# Shaping a nanobody against a helix-turn-helix protein

A leucine sits near the end of a helix, just before the chain turns into a short loop. It belongs to our target, a helix-turn-helix DNA binding domain protein from an unclassified Caudoviricetes phage.

The target sequence, possibly one domain of the protein: MSTAPELSYDEIAALVGVSADTIRTYQKRAVANRRAGAPRPTDLPEPRRRVGQSPLWDGDEISEWIKARENRALAAREASA

The starting nanobody: QVQLVESGGGLVQAGGSLRLSCAASGSVSNIVKMGWYRQAPGKQREVVATSYPFGIEIYADSVKGRFTISRDNDKNTVDLQMNNLKPEDTADYYCRAMRAKSGGRQKYYWGQGTQVTVSS

All structures and outcomes here are computed, and none has been measured. Residues are numbered sequentially along each chain, without an antibody numbering scheme. Each step mutates the running best, initially the starting nanobody, which has no reliable modelled placement on the target.

## Step 1: Position 104

What does G104F, an aromatic ring in the binder's CDR3, do? It leaves predicted binding about the same. Phenylalanine offers nonpolar surface that glycine lacks, but neither version settles on the target, so the starting design remains the running best.

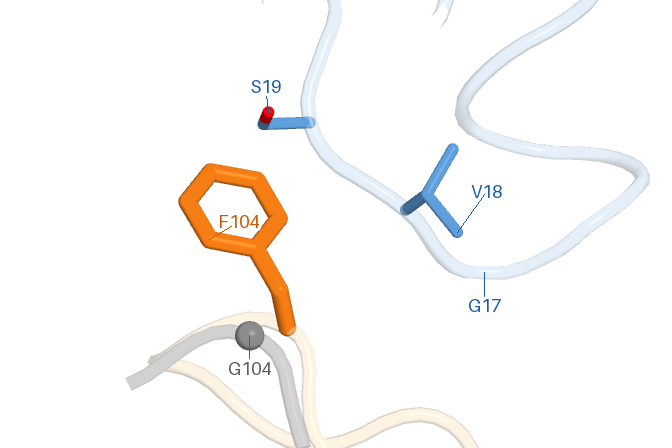
G104F beside target Gly17, Val18 and Ser19, with the old side chain in gray, the new in orange and target residues in blue. Here and below, any dashes link polar atoms that lie close in one sampled model; the text goes by what most predictions agree on, which may be fewer bonds.

## Step 2: Position 54

How does F54Y in CDR2 fare? The modelled interface is essentially unchanged. The added hydroxyl could form a hydrogen bond, but the nanobody still has no dependable position, and the mutation is dropped.

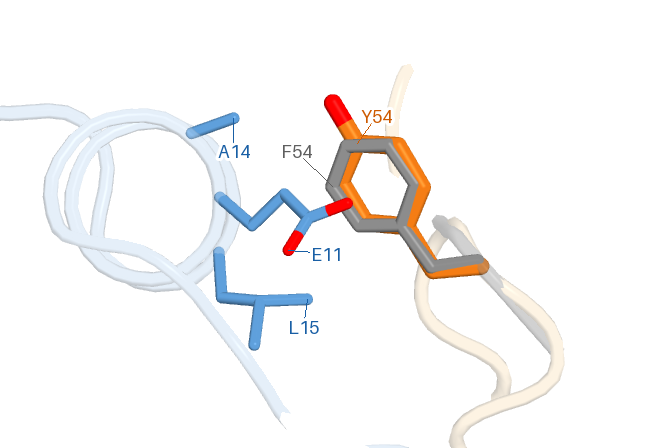
F54Y with target Glu11, Ala14 and Leu15.

## Step 3: Positions 32 and 56

What about V32I/I56F, enlarging nonpolar side chains in CDR1 and CDR2? Predicted binding holds level. The extra bulk produces no trustworthy complex, and neither mutation is kept.

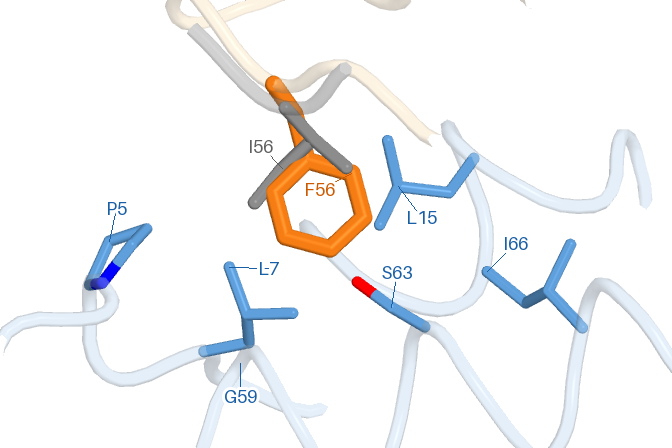
I56F among target Pro5, Leu7, Leu15 and Ser63.

## Step 4: Position 52

Does Y52P in CDR2 matter? It makes little difference to predicted binding. Proline removes a ring and restricts the backbone, yet the placement stays uncertain and the starting design stands.

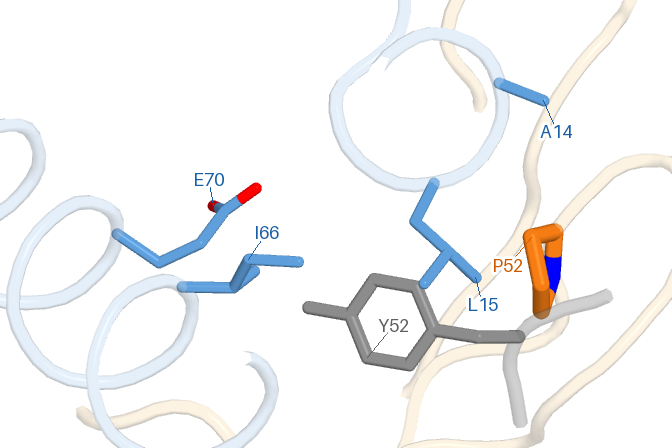
Y52P near target Ala14, Leu15, Ile66 and Glu70.

## Step 5: Positions 33, 58 and 104

What follows from K33R/I58S/G104F, one mutation in each CDR? The modelled interface improves greatly, and this becomes the running best.

A well-defined complex now appears. The binder's Arg33 hydrogen-bonds to the backbone of target Leu15 and forms a salt bridge with target Glu70, plausibly using its broad guanidinium group to link two helices. Binder Ser58 grazes target Ser63 and Lys67, while Phe104 finds no steady partner. G104F did nothing alone, but the individual shares of this gain are unknown.

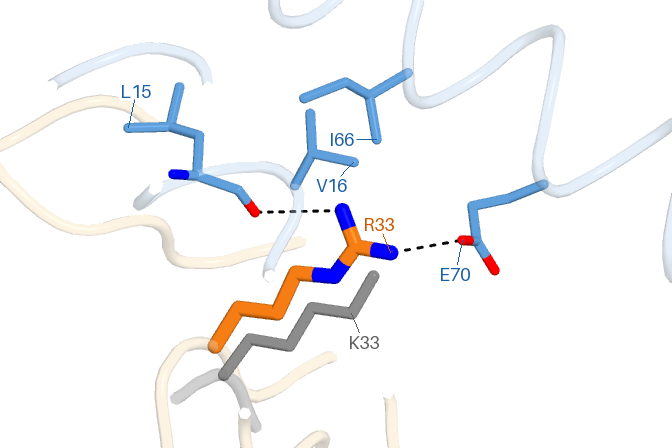
K33R with target Leu15, Val16, Ile66 and Glu70.

## Step 6: Positions 52, 54 and 59

How does CDR2 respond to Y52F/F54L/Y59G? The trio is predicted to impair binding severely and is discarded.

Binder Phe52 keeps the tyrosine's contacts with target Leu15, Ser63 and Ile66, and Gly59 keeps the backbone hydrogen bond to target Lys67. Binder Leu54, however, reaches Glu11 but no longer Leu15. Although binder Ser58 moves closer to Ser63, Arg33 loses its bond to the Leu15 backbone. A looser hold around that target leucine may explain the decline.

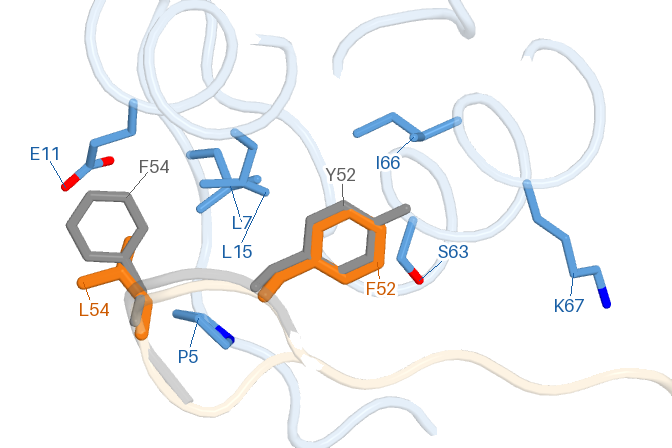
Y52F and F54L with target Glu11, Leu15, Ser63 and Ile66.

## Step 7: Positions 56 and 108

What happens with I56E/Y108E, placing acids in CDR2 and CDR3? The modelled interface deteriorates sharply, so neither is kept.

Binder Ile56 had rested against target Pro5 and Leu7, and Tyr108 had brushed target Glu70. Now no reliable complex forms. A carboxylate probably suits neither the nonpolar patch nor the neighborhood of another acid.

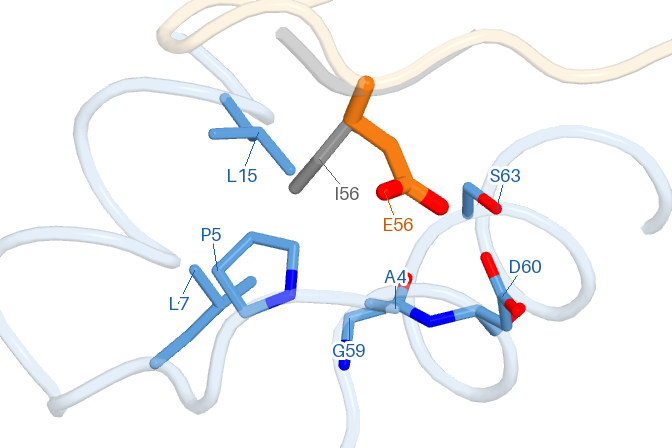
I56E laid onto the earlier design's pose, near target Pro5, Leu7 and Leu15.

## Step 8: Position 106

Where does Q106V in CDR3 lead? It is predicted to improve binding greatly and joins the running best.

Both glutamine and valine lie against Gly17 in the target's loop. Elsewhere, binder Gln44 gains contact with target Glu78, Phe54 with Leu7, and Ile56 with Gly59. A compact nonpolar side chain may fit better against the exposed glycine backbone, letting the whole nanobody settle closer.

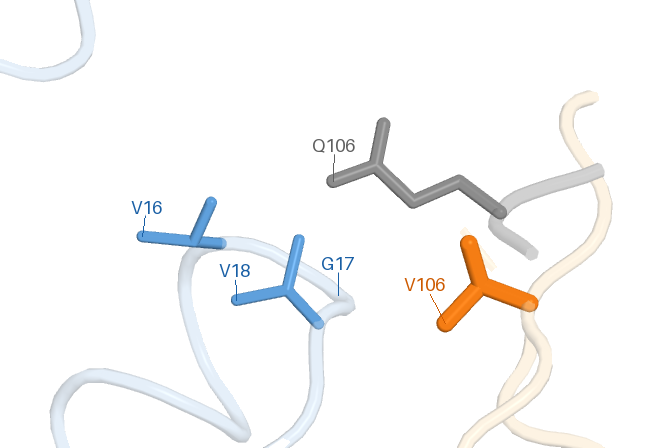
Q106V beside target Val16, Gly17 and Val18.

## Step 9: Positions 54 and 58

What comes of F54W/S58T, two larger side chains in CDR2? Predicted binding is heavily impaired, and both are set aside.

Binder Trp54 keeps target Leu7 and Glu11 but trades Pro5 for Leu15. Thr58 touches target Ser63 as the serine did, while binder Val47 in the framework loses target Asn71. Added bulk may shift the nanobody, though these modest changes hardly explain so large a drop.

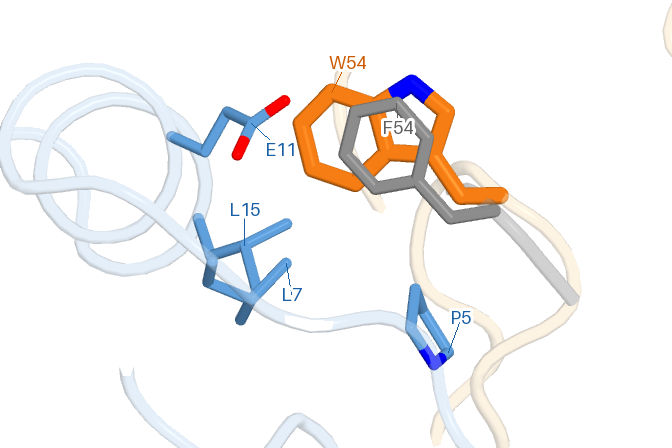
F54W with target Pro5, Leu7, Glu11 and Leu15.

## Step 10: Positions 32 and 33

How do the conservative CDR1 mutations V32I/R33K fare? The modelled interface deteriorates steeply, and the running best stands.

Binder Ile32 skims target Ala14 as valine did. Lys33 retains both the bond to the target's Leu15 backbone and the Glu70 salt bridge, although binder Val47 again leaves Asn71. The contacts explain little here; perhaps lysine's single amino group holds both partners less firmly than arginine does.

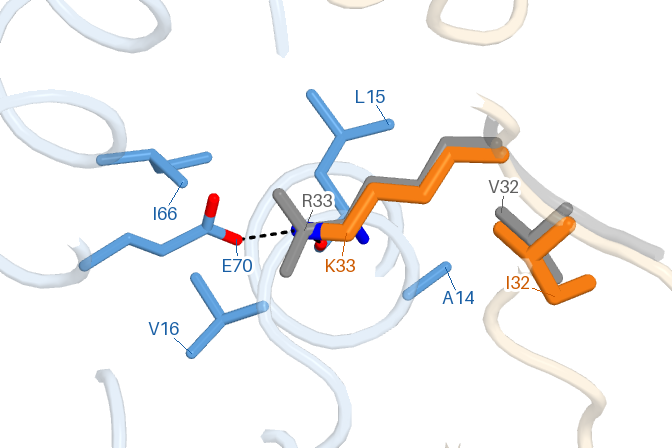
R33K and V32I near target Ala14, Leu15 and Glu70.

## Step 11: Positions 33, 52 and 108

What does R33Q/Y52H/Y108H do across the three CDRs? It is predicted to impair binding greatly and is not kept.

The nanobody docks differently. Binder Gln33 abandons target Leu15 and Glu70 for hydrogen bonds with the Glu6 backbone and Glu11. His52 leaves target Leu15, Ser63 and Ile66 for Glu6, Leu56 and a hydrogen bond with Glu11. His108 meets target Pro5, whereas the tyrosine grazed Val16. Losing the charge at binder position 33 may release the original arrangement.

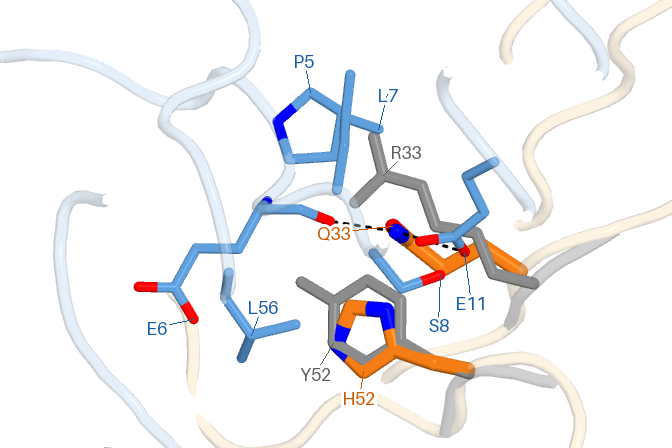
Y52H and R33Q near target Glu6, Glu11 and Leu56, with the old binder laid onto the new pose.

## Step 12: Positions 33, 54 and 104

And R33I/F54L/F104E, also spanning all three CDRs? The modelled interface deteriorates drastically, so the set is dropped.

No dependable placement remains. Isoleucine cannot reproduce the polar bonds of binder Arg33. The rings of Phe54, formerly against target Pro5, Leu7 and Glu11, and Phe104, by now against target Ser19, are gone too. Any of these losses could contribute.

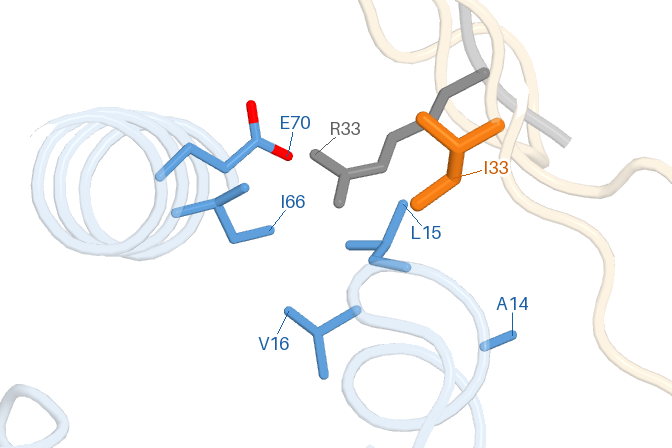
R33I with target Leu15, Val16 and Glu70.

## Step 13: Positions 32 and 56

What is the effect of V32I/I56L in CDR1 and CDR2? Predicted binding barely moves, and the running best is retained.

Binder Ile32 still skims target Ala14, and Leu56 covers target Pro5, Leu7 and Gly59 as isoleucine did. A like-charge approach between binder Lys64 and target Lys67 disappears without evident benefit. That V32I is tolerated here points toward R33K as the problem in step 10.

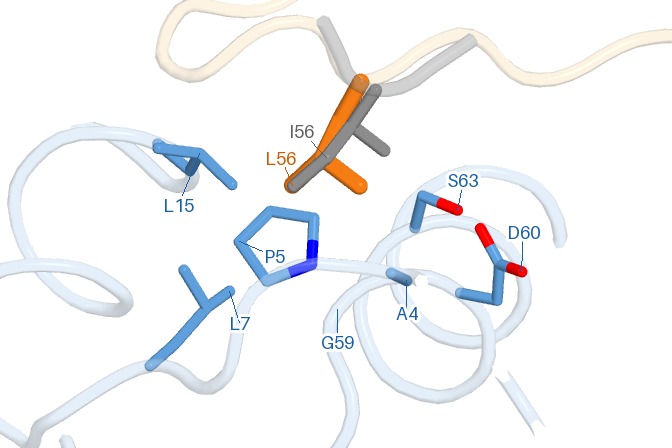
I56L among target Pro5, Leu7 and Gly59.

## Step 14: Positions 33 and 108

How does R33D/Y108V, in CDR1 and CDR3, turn out? Binding is predicted to be greatly impaired, and the pair is discarded.

The complex loses its definition. Binder Tyr108 had only brushed target Val16, whereas Arg33 had tied Leu15 to Glu70. The likelier cause is the aspartate, which would repel that target glutamate.

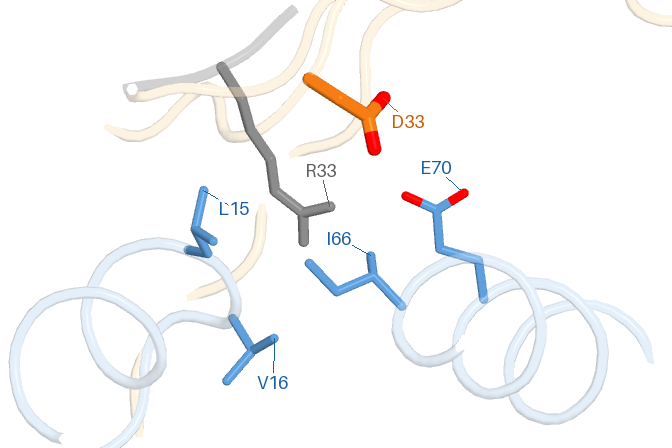
R33D near target Leu15, Ile66 and Glu70.

## Step 15: Positions 52 and 53

What about Y52Q/P53I, neighbors in CDR2? The modelled interface improves, giving a new running best.

Binder Gln52 keeps target Leu15 but gives up the tyrosine's Ser63 and Ile66. Ile53 lies against target Ala14, where proline met Leu15. Binder Val32 now reaches Leu15, and Arg33 and Tyr37 press against Glu70, while Gln44 loses Glu78 and Met98 loses Gly17. Removing a bulky ring and a rigid proline together may let the loop fit the helix more closely.

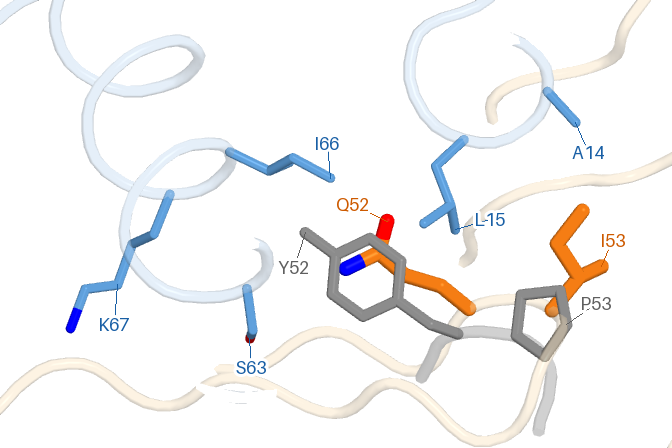
Y52Q and P53I with target Ala14, Leu15, Ser63 and Ile66.

## Step 16: Positions 53 and 58

What results from I53E/S58Q in CDR2? The pair is predicted to impair binding substantially and is not carried forward.

Binder Gln58 gains a hydrogen bond to the target's Ser63 backbone and leans on Lys67. But Glu53 only skims target Ala14 and Leu15, binder Val32 loses Leu15, and Tyr37 and Val47 lose their packing against Glu70. Charge beside a nonpolar patch, extra length at position 58, or both may push the partners apart.

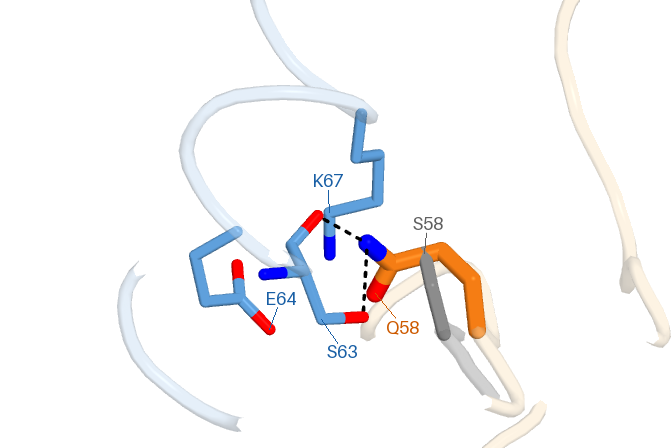
S58Q beside target Ser63, Glu64 and Lys67.

## Step 17: Position 58

What does S58E in CDR2 do on its own? The modelled interface deteriorates sharply, and serine stays.

Binder Ser58 had lightly touched target Ser63 and Lys67; with glutamate, no reliable complex forms. Despite the nearby lysine, the longer acid may crowd the helix or repel target Glu64. Crowding would also fit the threonine and glutamine variants.

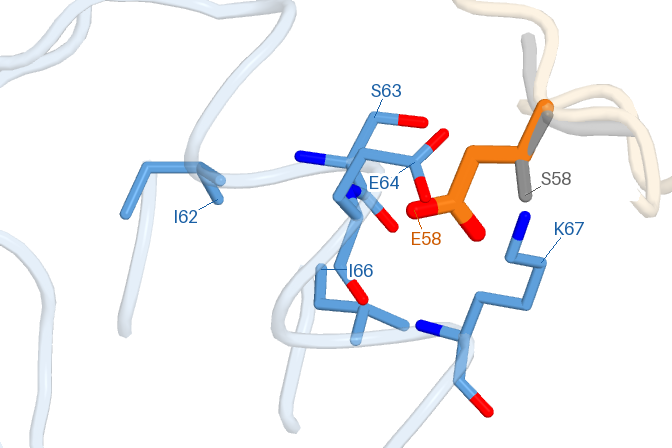
S58E laid onto the earlier design's pose, near target Ser63, Glu64 and Lys67.

## What this target wants

The overall best comes from step 15 and carries K33R/Y52Q/P53I/I58S/G104F/Q106V. It is predicted to improve binding greatly over the start, with a confidently modelled interface.

Its sequence: QVQLVESGGGLVQAGGSLRLSCAASGSVSNIVRMGWYRQAPGKQREVVATSQIFGIESYADSVKGRFTISRDNDKNTVDLQMNNLKPEDTADYYCRAMRAKSGFRVKYYWGQGTQVTVSS

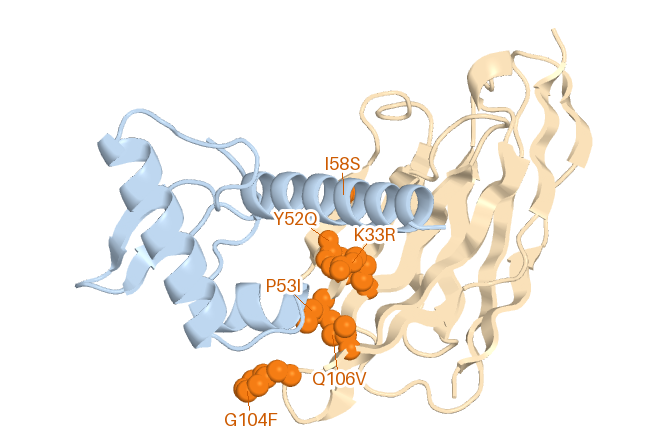
The final complex, with the target pale blue, the binder pale orange and side chains that differ from the start as orange spheres.

The predictions favor arginine at binder position 33, linking the target's Leu15 backbone to Glu70, which binder Tyr37 and Arg96 also engage. They favor largely nonpolar cover over target Pro5, Leu7, Ala14 and Leu15, supplied by binder Val32, Ile53, Phe54 and isoleucine or leucine at 56, with Gln52 alongside. Against the target's Gly17 loop, they favor compact valine at binder position 106, with Phe104 lying on Val18 and Ser19.

Along the target helix bearing Ser63, Lys67 and Asn71, the modelled binder makes backbone hydrogen bonds through Glu57, Tyr59 and Val47, and a small serine is favored at 58. The predictions argue against replacing Arg33, enlarging Ser58, or putting acids at binder positions 53 and 56, though only the warning against Glu58 rests on a mutation tested alone.